Student: The target is a PaaI family thioesterase from Limnobacter: MSFNTEPVWETLDPTASPVMALFSPMRHRHDQGSDWYTFQVKALHLNAAGHLHGGFFCTVLDLAMGHAAWHSVGHTEPIERMATVALNVCMMRAAHLQDELTLQVDILRTTRELVFLSARVHCATLLLAQGQATLHYRLKHQPG

The starting antibody Fv, numbered sequentially along each chain, is: VH: QVQLVQSGAEVKKPGASVKVSCKASGYTLSDYSFHWVRQAPGQGLEWMGEIDLFRDKINYNEKFKSRVTMTRDTSTSTVYMELSSLRSEDTAVYYCARVYMWYYFPLWGQGTTVTVSS VL: DIQMTQSPSSLSASVGDRVTITCRASQGIKSFLAWYQQKPGKAPKLLIYSASTLHTGVPSRFSGSGSGTDFTFTISSLQPEDIATYYCQQDYSDPYTFGQGTKLEIK

A model of the two together, with the target as the first chain:
């Protein structure tokens, strides 16, 4: 029996983009003003040292912050396009095969054309990485 | 692999109703809009409306607004289109198509043939 | 409602020919224009979206251009498998109308 007193994890569609498939299954929920994502490290994500490749850290953070931005700004008017224009990631600790990573995404500010976000990545309680992004967006019927 | 699977062919009499289903794979439906498009034999494509699951809005083509109802069942990953007061000119193939706003990927169902005859 | 007018309604061409189809919107739609290919008995297949962006897996002989009200779809070198009916559709404003279609045949 499901009680509607807590957020429910939903699985993101692996076909939403070709790159999403590399990180699937990836789950999402919105809780207490933040967007939360989970991702499990698989063999295809590893670098030569057996750790999650730094490029895949950046990619999964970009995917999560992009999804959160889209969900935030797309409620009343369809989005014509959205693109990352800045991404900074500080990778502080390695992630390993089968680690279940949790990404917490916060929207810092939304303007008429920009979304500013931060994100933190944990495995259990251990902070592995943090990032910041700026995304540019345009609404379909954006007035002149 | 995501697919849209529609319900089977229907034969109806004038004045009846038809309800066509469109089932998606069990992923987050709330990121999508589902559109219904029909095609009469030998004719072009006609947009009937959409059910936007992200914005929780339904937009009907005014031509069909009095006769069409679009609904969803998120527990079965299925959307529905019901057309009432059928006429012979409603004989067509009815397609569902899924649209994701981030990437414009209309994914089409296989089509459902609806035949309206006396 | 935004009306979409395709031209021509049908055409015949030889393998290797350059084929051009036009689509005109009754009012401005920016670049919110898609091109579809439909073969008999099949659902439409997206070729081009946003007027000029090739959908993943679509051969490079297909292209699109235009903005505002006037749009062009081109097959640079016609292949036998390109026999189909082609449709434009605006997705700027509901109802998201289609052109009447262009039936393409091989001579």
């Amino acid at each position: 029996m499901s009680f509607n007193t807590e957020p429910v994890w939903e699985t993101l569609d692996p076909t939403a983009s070709p790159v999403m498939a590399l990180f699937s299954p990836m789950r999402h929920r919105h809780d207490q003003g933040s967007d939360w994502y989970t991702f499990q490290v698989k063999a295809l994500h590893l670098n030569a040292a057996g750790h999650l490749h730094g490029g895949f850290f950046c990619t999964v953070l970009d995917l999560a912050m992009g999804h959160a931005a889209w969900h935030s700004v797309g409620h009343t008017e369809p989005i014509e396009r959205m693109a990352t224009v800045a991404l900074n990631v500080c990778m502080m600790r390695a992630a390993h095969l089968q680690d279940e990573l949790t990404l917490q995404v916060d929207i810092l500010r939304t303007t008429r054309e920009l979304v500013f976000l931060s994100a933190r990545v944990h495995c259990a309680t251990l902070l592995l990485a943090q990032g910041q992004a700026t995304l540019h967006y345009r609404l379909k019927h954006q007035p002149g | 692999q995501v697919q849209l699977v529609q319900s089977g062919a229907e034969v109806k009499k004038p004045g009846a109703s038809v309800k066509v289903s469109c089932k998606a794979s069990g992923y987050t439906l709330s990121d999508y809009s589902f559109h219904w498009v029909r095609q009469a034999p030998g004719q072009g494509l006609e947009w009937m409306g959409e059910i936007d699951l992200f914005r929780d809005k339904i937009n009907y083509n005014e031509k069909f607004k009095s006769r069409v109802t679009m609904t969803r069942d998120t527990s079965t990953s299925t959307v529905y289109m019901e057309l009432s007061s059928l006429r012979s000119e409603d004989t067509a193939v009815y397609y569902c198509a899924r649209v994701y706003m981030w990437y414009y990927f209309p994914l089409w169902g296989q089509g459902t043939t609806v035949t309206v005859s006396s | 409602d935004i009306q979409m007018t395709q031209s021509p309604s049908s055409l015949s061409a030889s393998v290797g020919d350059r084929v051009t189809i036009t689509c005109r919107a009754s009012q401005g739609i920016k670049s919110f224009l898609a091109w579809y290919q439909q073969k008999p008995g099949k659902a439409p297949k997206l070729l081009i979206y946003s007027a000029s962006t090739l959908h993943t897996g679509v051969p490079s002989r297909f292209s699109g251009s235009g903005s505002g009200t006037d749009f062009t779809f081109t097959i640079s070198s016609l292949q036998p498998e390109d026999i189909a009916t082609y449709y434009c559709q605006q997705d700027y404003s509901d109802p998201y109308t289609f052109g009447q279609g262009t039936k393409l045949e091989i001579k």

Tutor: All the structures and binding effects here are a model's predictions, plausible guesses rather than measurements.

Student: What does VL Y96H do?

Tutor: Predicted binding is unchanged, so the starting design remains the baseline. VL Tyr96, in CDR-L3, only grazes target Lys140, and histidine makes no lasting contact. There seems to be little to lose here.

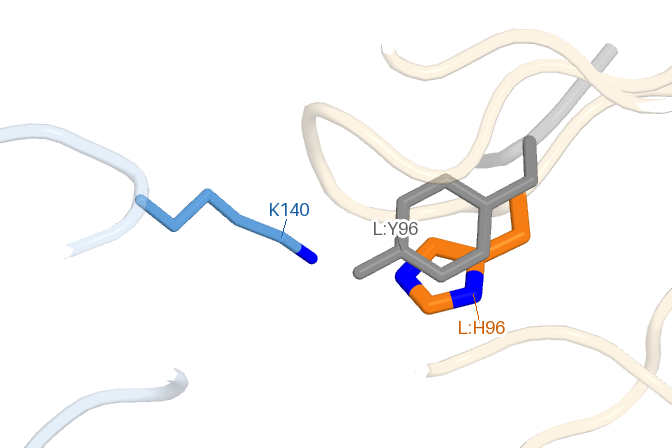
VL Y96H near target Lys140, with the old side chain gray, the new one orange and target residues blue. Here and below, any dashes link polar atoms that lie close in one sampled model; the discussion ignores those that don't recur across predictions.

Student: And VH W102H, in CDR-H3?

Tutor: It ties with the baseline and is not kept. The tryptophan lies against target Gly66, His67 and Trp70, and the smaller histidine gives that up. New hydrogen bonds, from VH Ser30 to target Glu10 and VH Asp31 to target His67, may compensate.

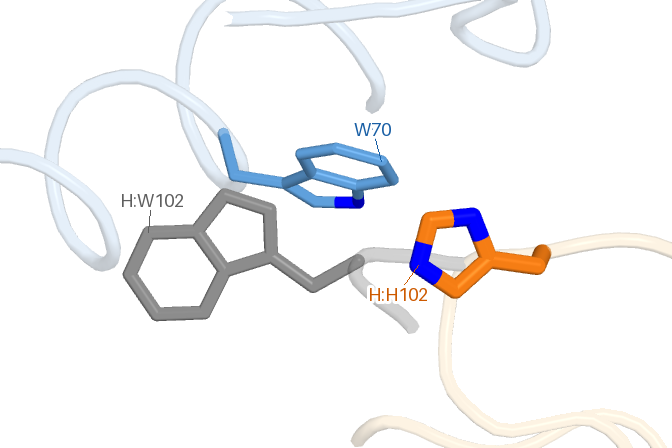
VH W102H near target Trp70, with the old binder laid onto the new pose.

Student: What about VH F105L/VL S93D?

Tutor: This mutant is superior by the score and becomes the baseline. In CDR-H3, VH Phe105 brushes target Thr15 and Ala16, while leucine has no steady partner. In CDR-L3, VL Ser93 has none, while aspartate just reaches target His141. VL Lys30 also gains a hydrogen bond to the backbone of target Gln142, but it does so with VL Y96H too, to no benefit. The contacts don't explain the gain, and neither replacement can be credited alone.

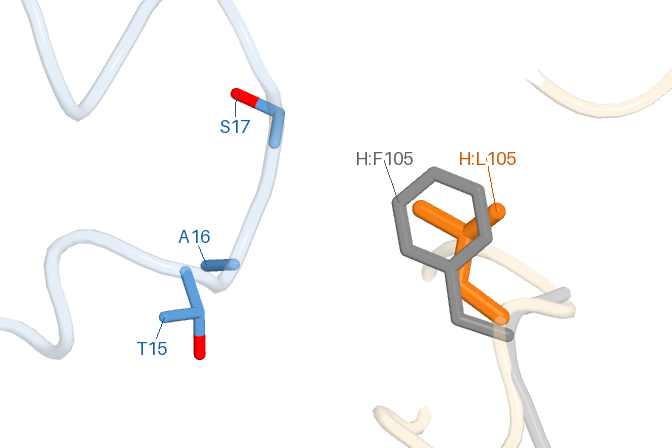
VH F105L beside target Thr15, Ala16 and Ser17.

Student: How does VH Y100G fare?

Tutor: Predicted binding holds level, and the baseline stays. This CDR-H3 tyrosine rests against Ala16 in a target loop. Glycine removes the side chain and the contact, which suggests the ring contributes little in this design.

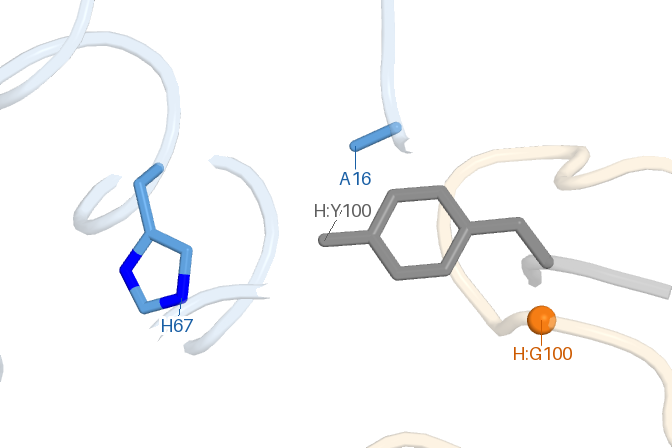
VH Y100G near target Ala16 and His67.

Student: What happens with VL K30R/Y92L?

Tutor: It is neither superior nor inferior by the score, so it is set aside. In CDR-L1, arginine preserves the lysine's salt bridge to target Glu80 and hydrogen bond to the Lys140 backbone. However, it loses the bond to target Gln142 and sits near the like charge of target Arg138. In CDR-L3, leucine keeps the tyrosine's backbone hydrogen bond and packing with target His141, and extends both to Lys140. Gains and losses may cancel.

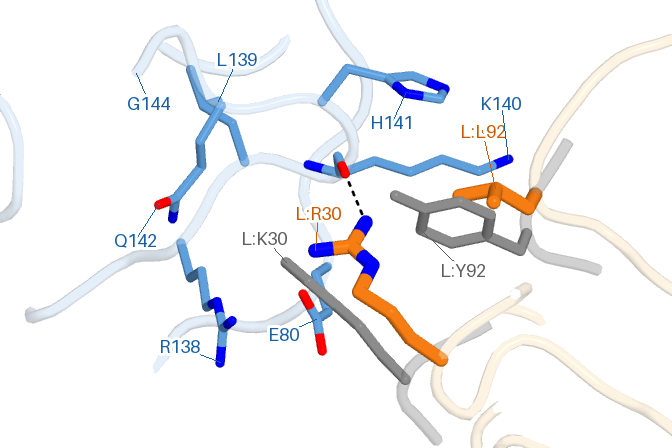
VL K30R/Y92L among target Glu80, Arg138, Lys140, His141 and Gln142.

Student: And VH W102Y/VL S31K?

Tutor: Predicted binding is about the same, and neither replacement is kept. Tyrosine leans on Trp70 in the target's helix, as the tryptophan does. VL position 31, in CDR-L1, has no stable target contact as serine or lysine, so the added charge apparently finds no partner.

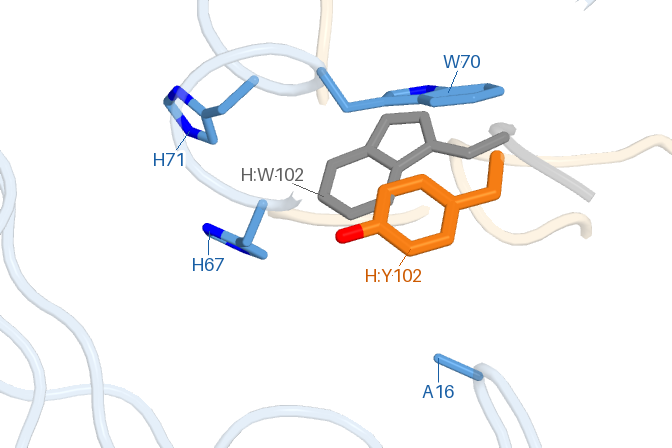
VH W102Y near target Ala16, His67, Trp70 and His71.

Student: What does VH T28N do?

Tutor: The mutant comes out level, so the baseline stands. In CDR-H1, the baseline's threonine has no steady contact, whereas asparagine touches target Glu10 and hydrogen-bonds to it. A bond to a loop glutamate may be worth little more than the bonds to water it displaces.

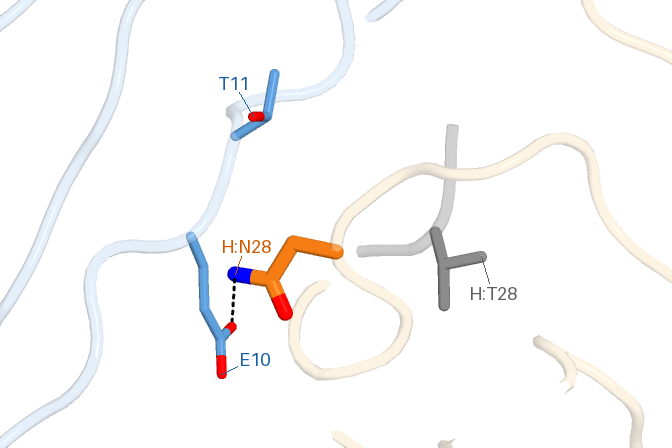
VH T28N near target Glu10 and Thr11, with the old binder laid onto the new pose.

Student: And VH W102F?

Tutor: There is no real change in predicted binding, and tryptophan stays. Phenylalanine maintains the contact with target Trp70. Since histidine is tolerated even without that contact, the position appears permissive, at least among the ring side chains tried.

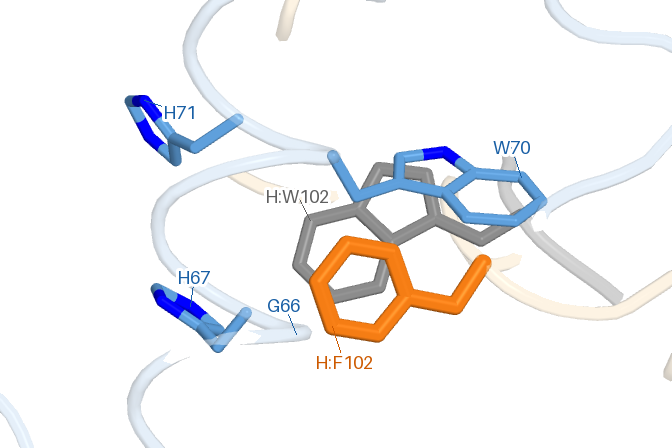
VH W102F beside target Gly66, His67, Trp70 and His71.

Student: What about VL K30G?

Tutor: Predicted binding is reduced, and the mutant is dropped. Glycine forfeits the lysine's salt bridge to Glu80, on a target strand, and its hydrogen bonds to the backbone of target Lys140 and Gln142. Given the arginine mutant, a long, positive side chain linking strand and loop seems to be what counts.

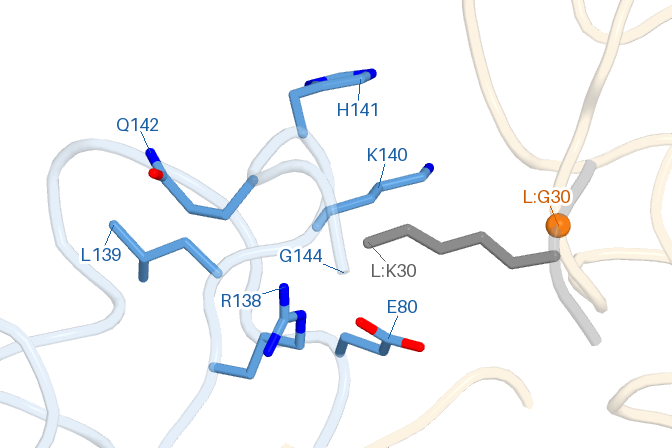
VL K30G near target Glu80, Lys140 and Gln142.

Student: How does VH Y103Q/VL F32N compare?

Tutor: It is inferior by the score, so the baseline stays. In CDR-H3, VH Tyr103 only skims target Ala16, and glutamine has no lasting contact. In CDR-L1, VL Phe32 lies against target Glu80 and Lys140, while the small, polar asparagine hardly reaches Lys140. A ring suits the hydrocarbon stems of those charged residues, so losing it is a plausible cause, though the two replacements aren't separated.

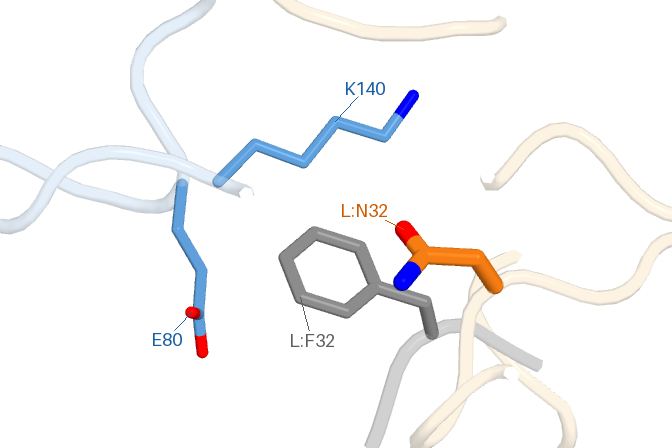
VL F32N beside target Glu80 and Lys140.

Student: And VL Y92T?

Tutor: This replacement reduces predicted binding and is not kept. Threonine retains the backbone hydrogen bond to target His141 but loses the tyrosine's packing there. VL Lys30 also loses its bonds to the backbone of target Lys140 and Gln142. Leucine keeps the packing and is tolerated alongside VL K30R, so the position probably needs nonpolar bulk more than an aromatic ring.

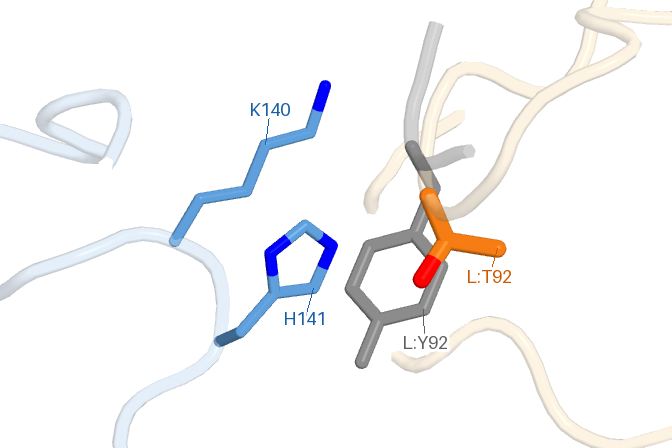
VL Y92T beside target Lys140 and His141.

Student: What does VH D31Q do?

Tutor: Predicted binding is improved, and this mutant is the new baseline. In CDR-H1, the aspartate hydrogen-bonds to target His71. Glutamine instead rests against target Glu10 and hydrogen-bonds to the backbone of Thr11 and Asp13. A longer, neutral amide likely suits this acidic loop, since it can donate hydrogen bonds and brings no repelling charge. Other residues gain contacts too: VH Tyr27 with target Leu12, VH Tyr100 with target Asp13, and VH Met101 with target His67.

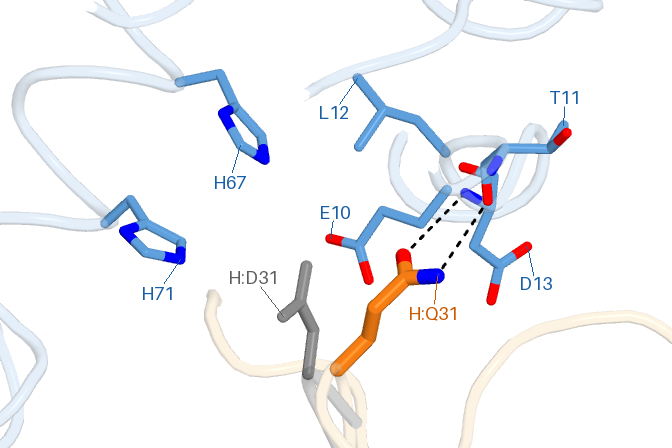
VH D31Q among target Glu10, Thr11, Leu12, Asp13, His67 and His71.

Student: What about VH Y27L/R98S?

Tutor: By the score it is inferior, and both replacements are discarded. VH Tyr27, in CDR-H1, lies along the target loop from Thr11 to Pro14, and VH Arg98, in CDR-H3, forms a salt bridge with target Asp13. Neither leucine nor serine keeps a steady contact, and VH Gln31 loses its bond to the Asp13 backbone. The hold on this loop appears to loosen, but the cost can't be assigned to either replacement.

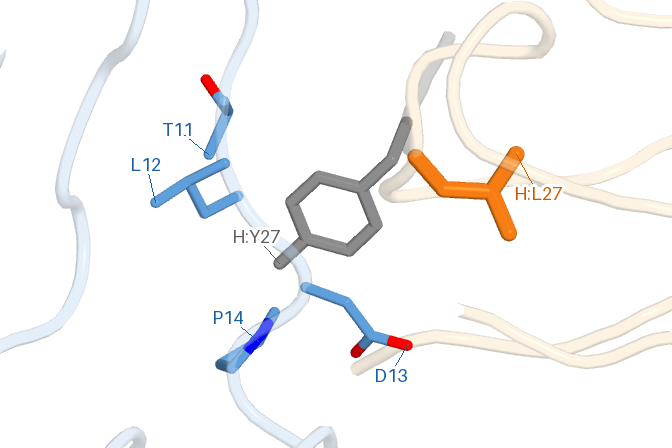
VH Y27L beside target Thr11, Leu12, Asp13 and Pro14.

Student: And VH R55Y?

Tutor: Predicted binding is greatly reduced, so the baseline stays. This CDR-H2 arginine hydrogen-bonds to the backbone of target Gly74, at the helix's end, and lies against His75 and Pro78. Tyrosine bonds to the backbone of target Trp70 instead and contacts His71, Gly74 and His75. The pose shifts, and VH Tyr27 and Gln31 lose contacts with target Thr11. Arginine's reach and positive charge probably suit the carbonyls at a helix end, helping to position the whole antibody.

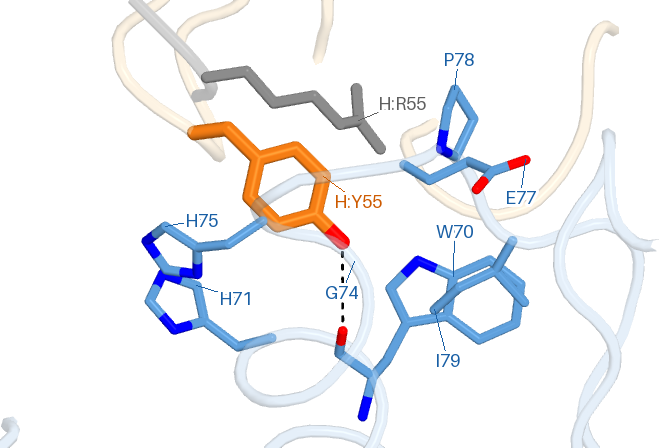
VH R55Y near target Trp70, His71, Gly74, His75 and Pro78.

Student: Which design is best overall?

Tutor: The one carrying VH D31Q/F105L/VL S93D. It is far superior to the start by the score, though its predicted interface is only moderately confident. Its sequence is: VH: QVQLVQSGAEVKKPGASVKVSCKASGYTLSQYSFHWVRQAPGQGLEWMGEIDLFRDKINYNEKFKSRVTMTRDTSTSTVYMELSSLRSEDTAVYYCARVYMWYYLPLWGQGTTVTVSS VL: DIQMTQSPSSLSASVGDRVTITCRASQGIKSFLAWYQQKPGKAPKLLIYSASTLHTGVPSRFSGSGSGTDFTFTISSLQPEDIATYYCQQDYDDPYTFGQGTKLEIK

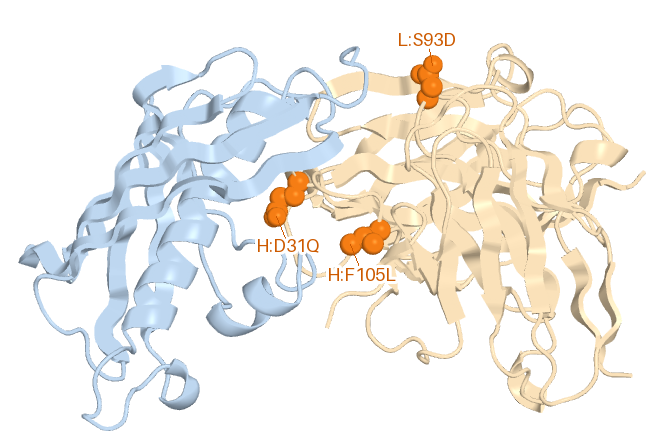
The final complex, with the target pale blue, the binder pale orange and side chains that differ from the start as orange spheres.

Student: So what does this target want from a binder?

Tutor: The predictions favor a hold on three regions. At the target's acidic loop, from Glu10 to Pro14, they favor a neutral amide at VH 31, with VH Tyr27 and Arg98, tested only together, supplying a ring and a positive charge. At the helix end, around target Gly74, they favor arginine at VH 55. Around target Glu80, Lys140 and His141, they favor a long, positive side chain at VL 30, nonpolar bulk at VL 92 and probably a ring at VL 32.

VH Leu105 and VL Asp93 are favored as a pair, for unclear reasons, while VH 28, 100 and 102 and VL 96 tolerate the replacements tried. The predictions argue against acidic aspartate at VH 31, tyrosine at VH 55, and shortening the side chains that hold either target loop.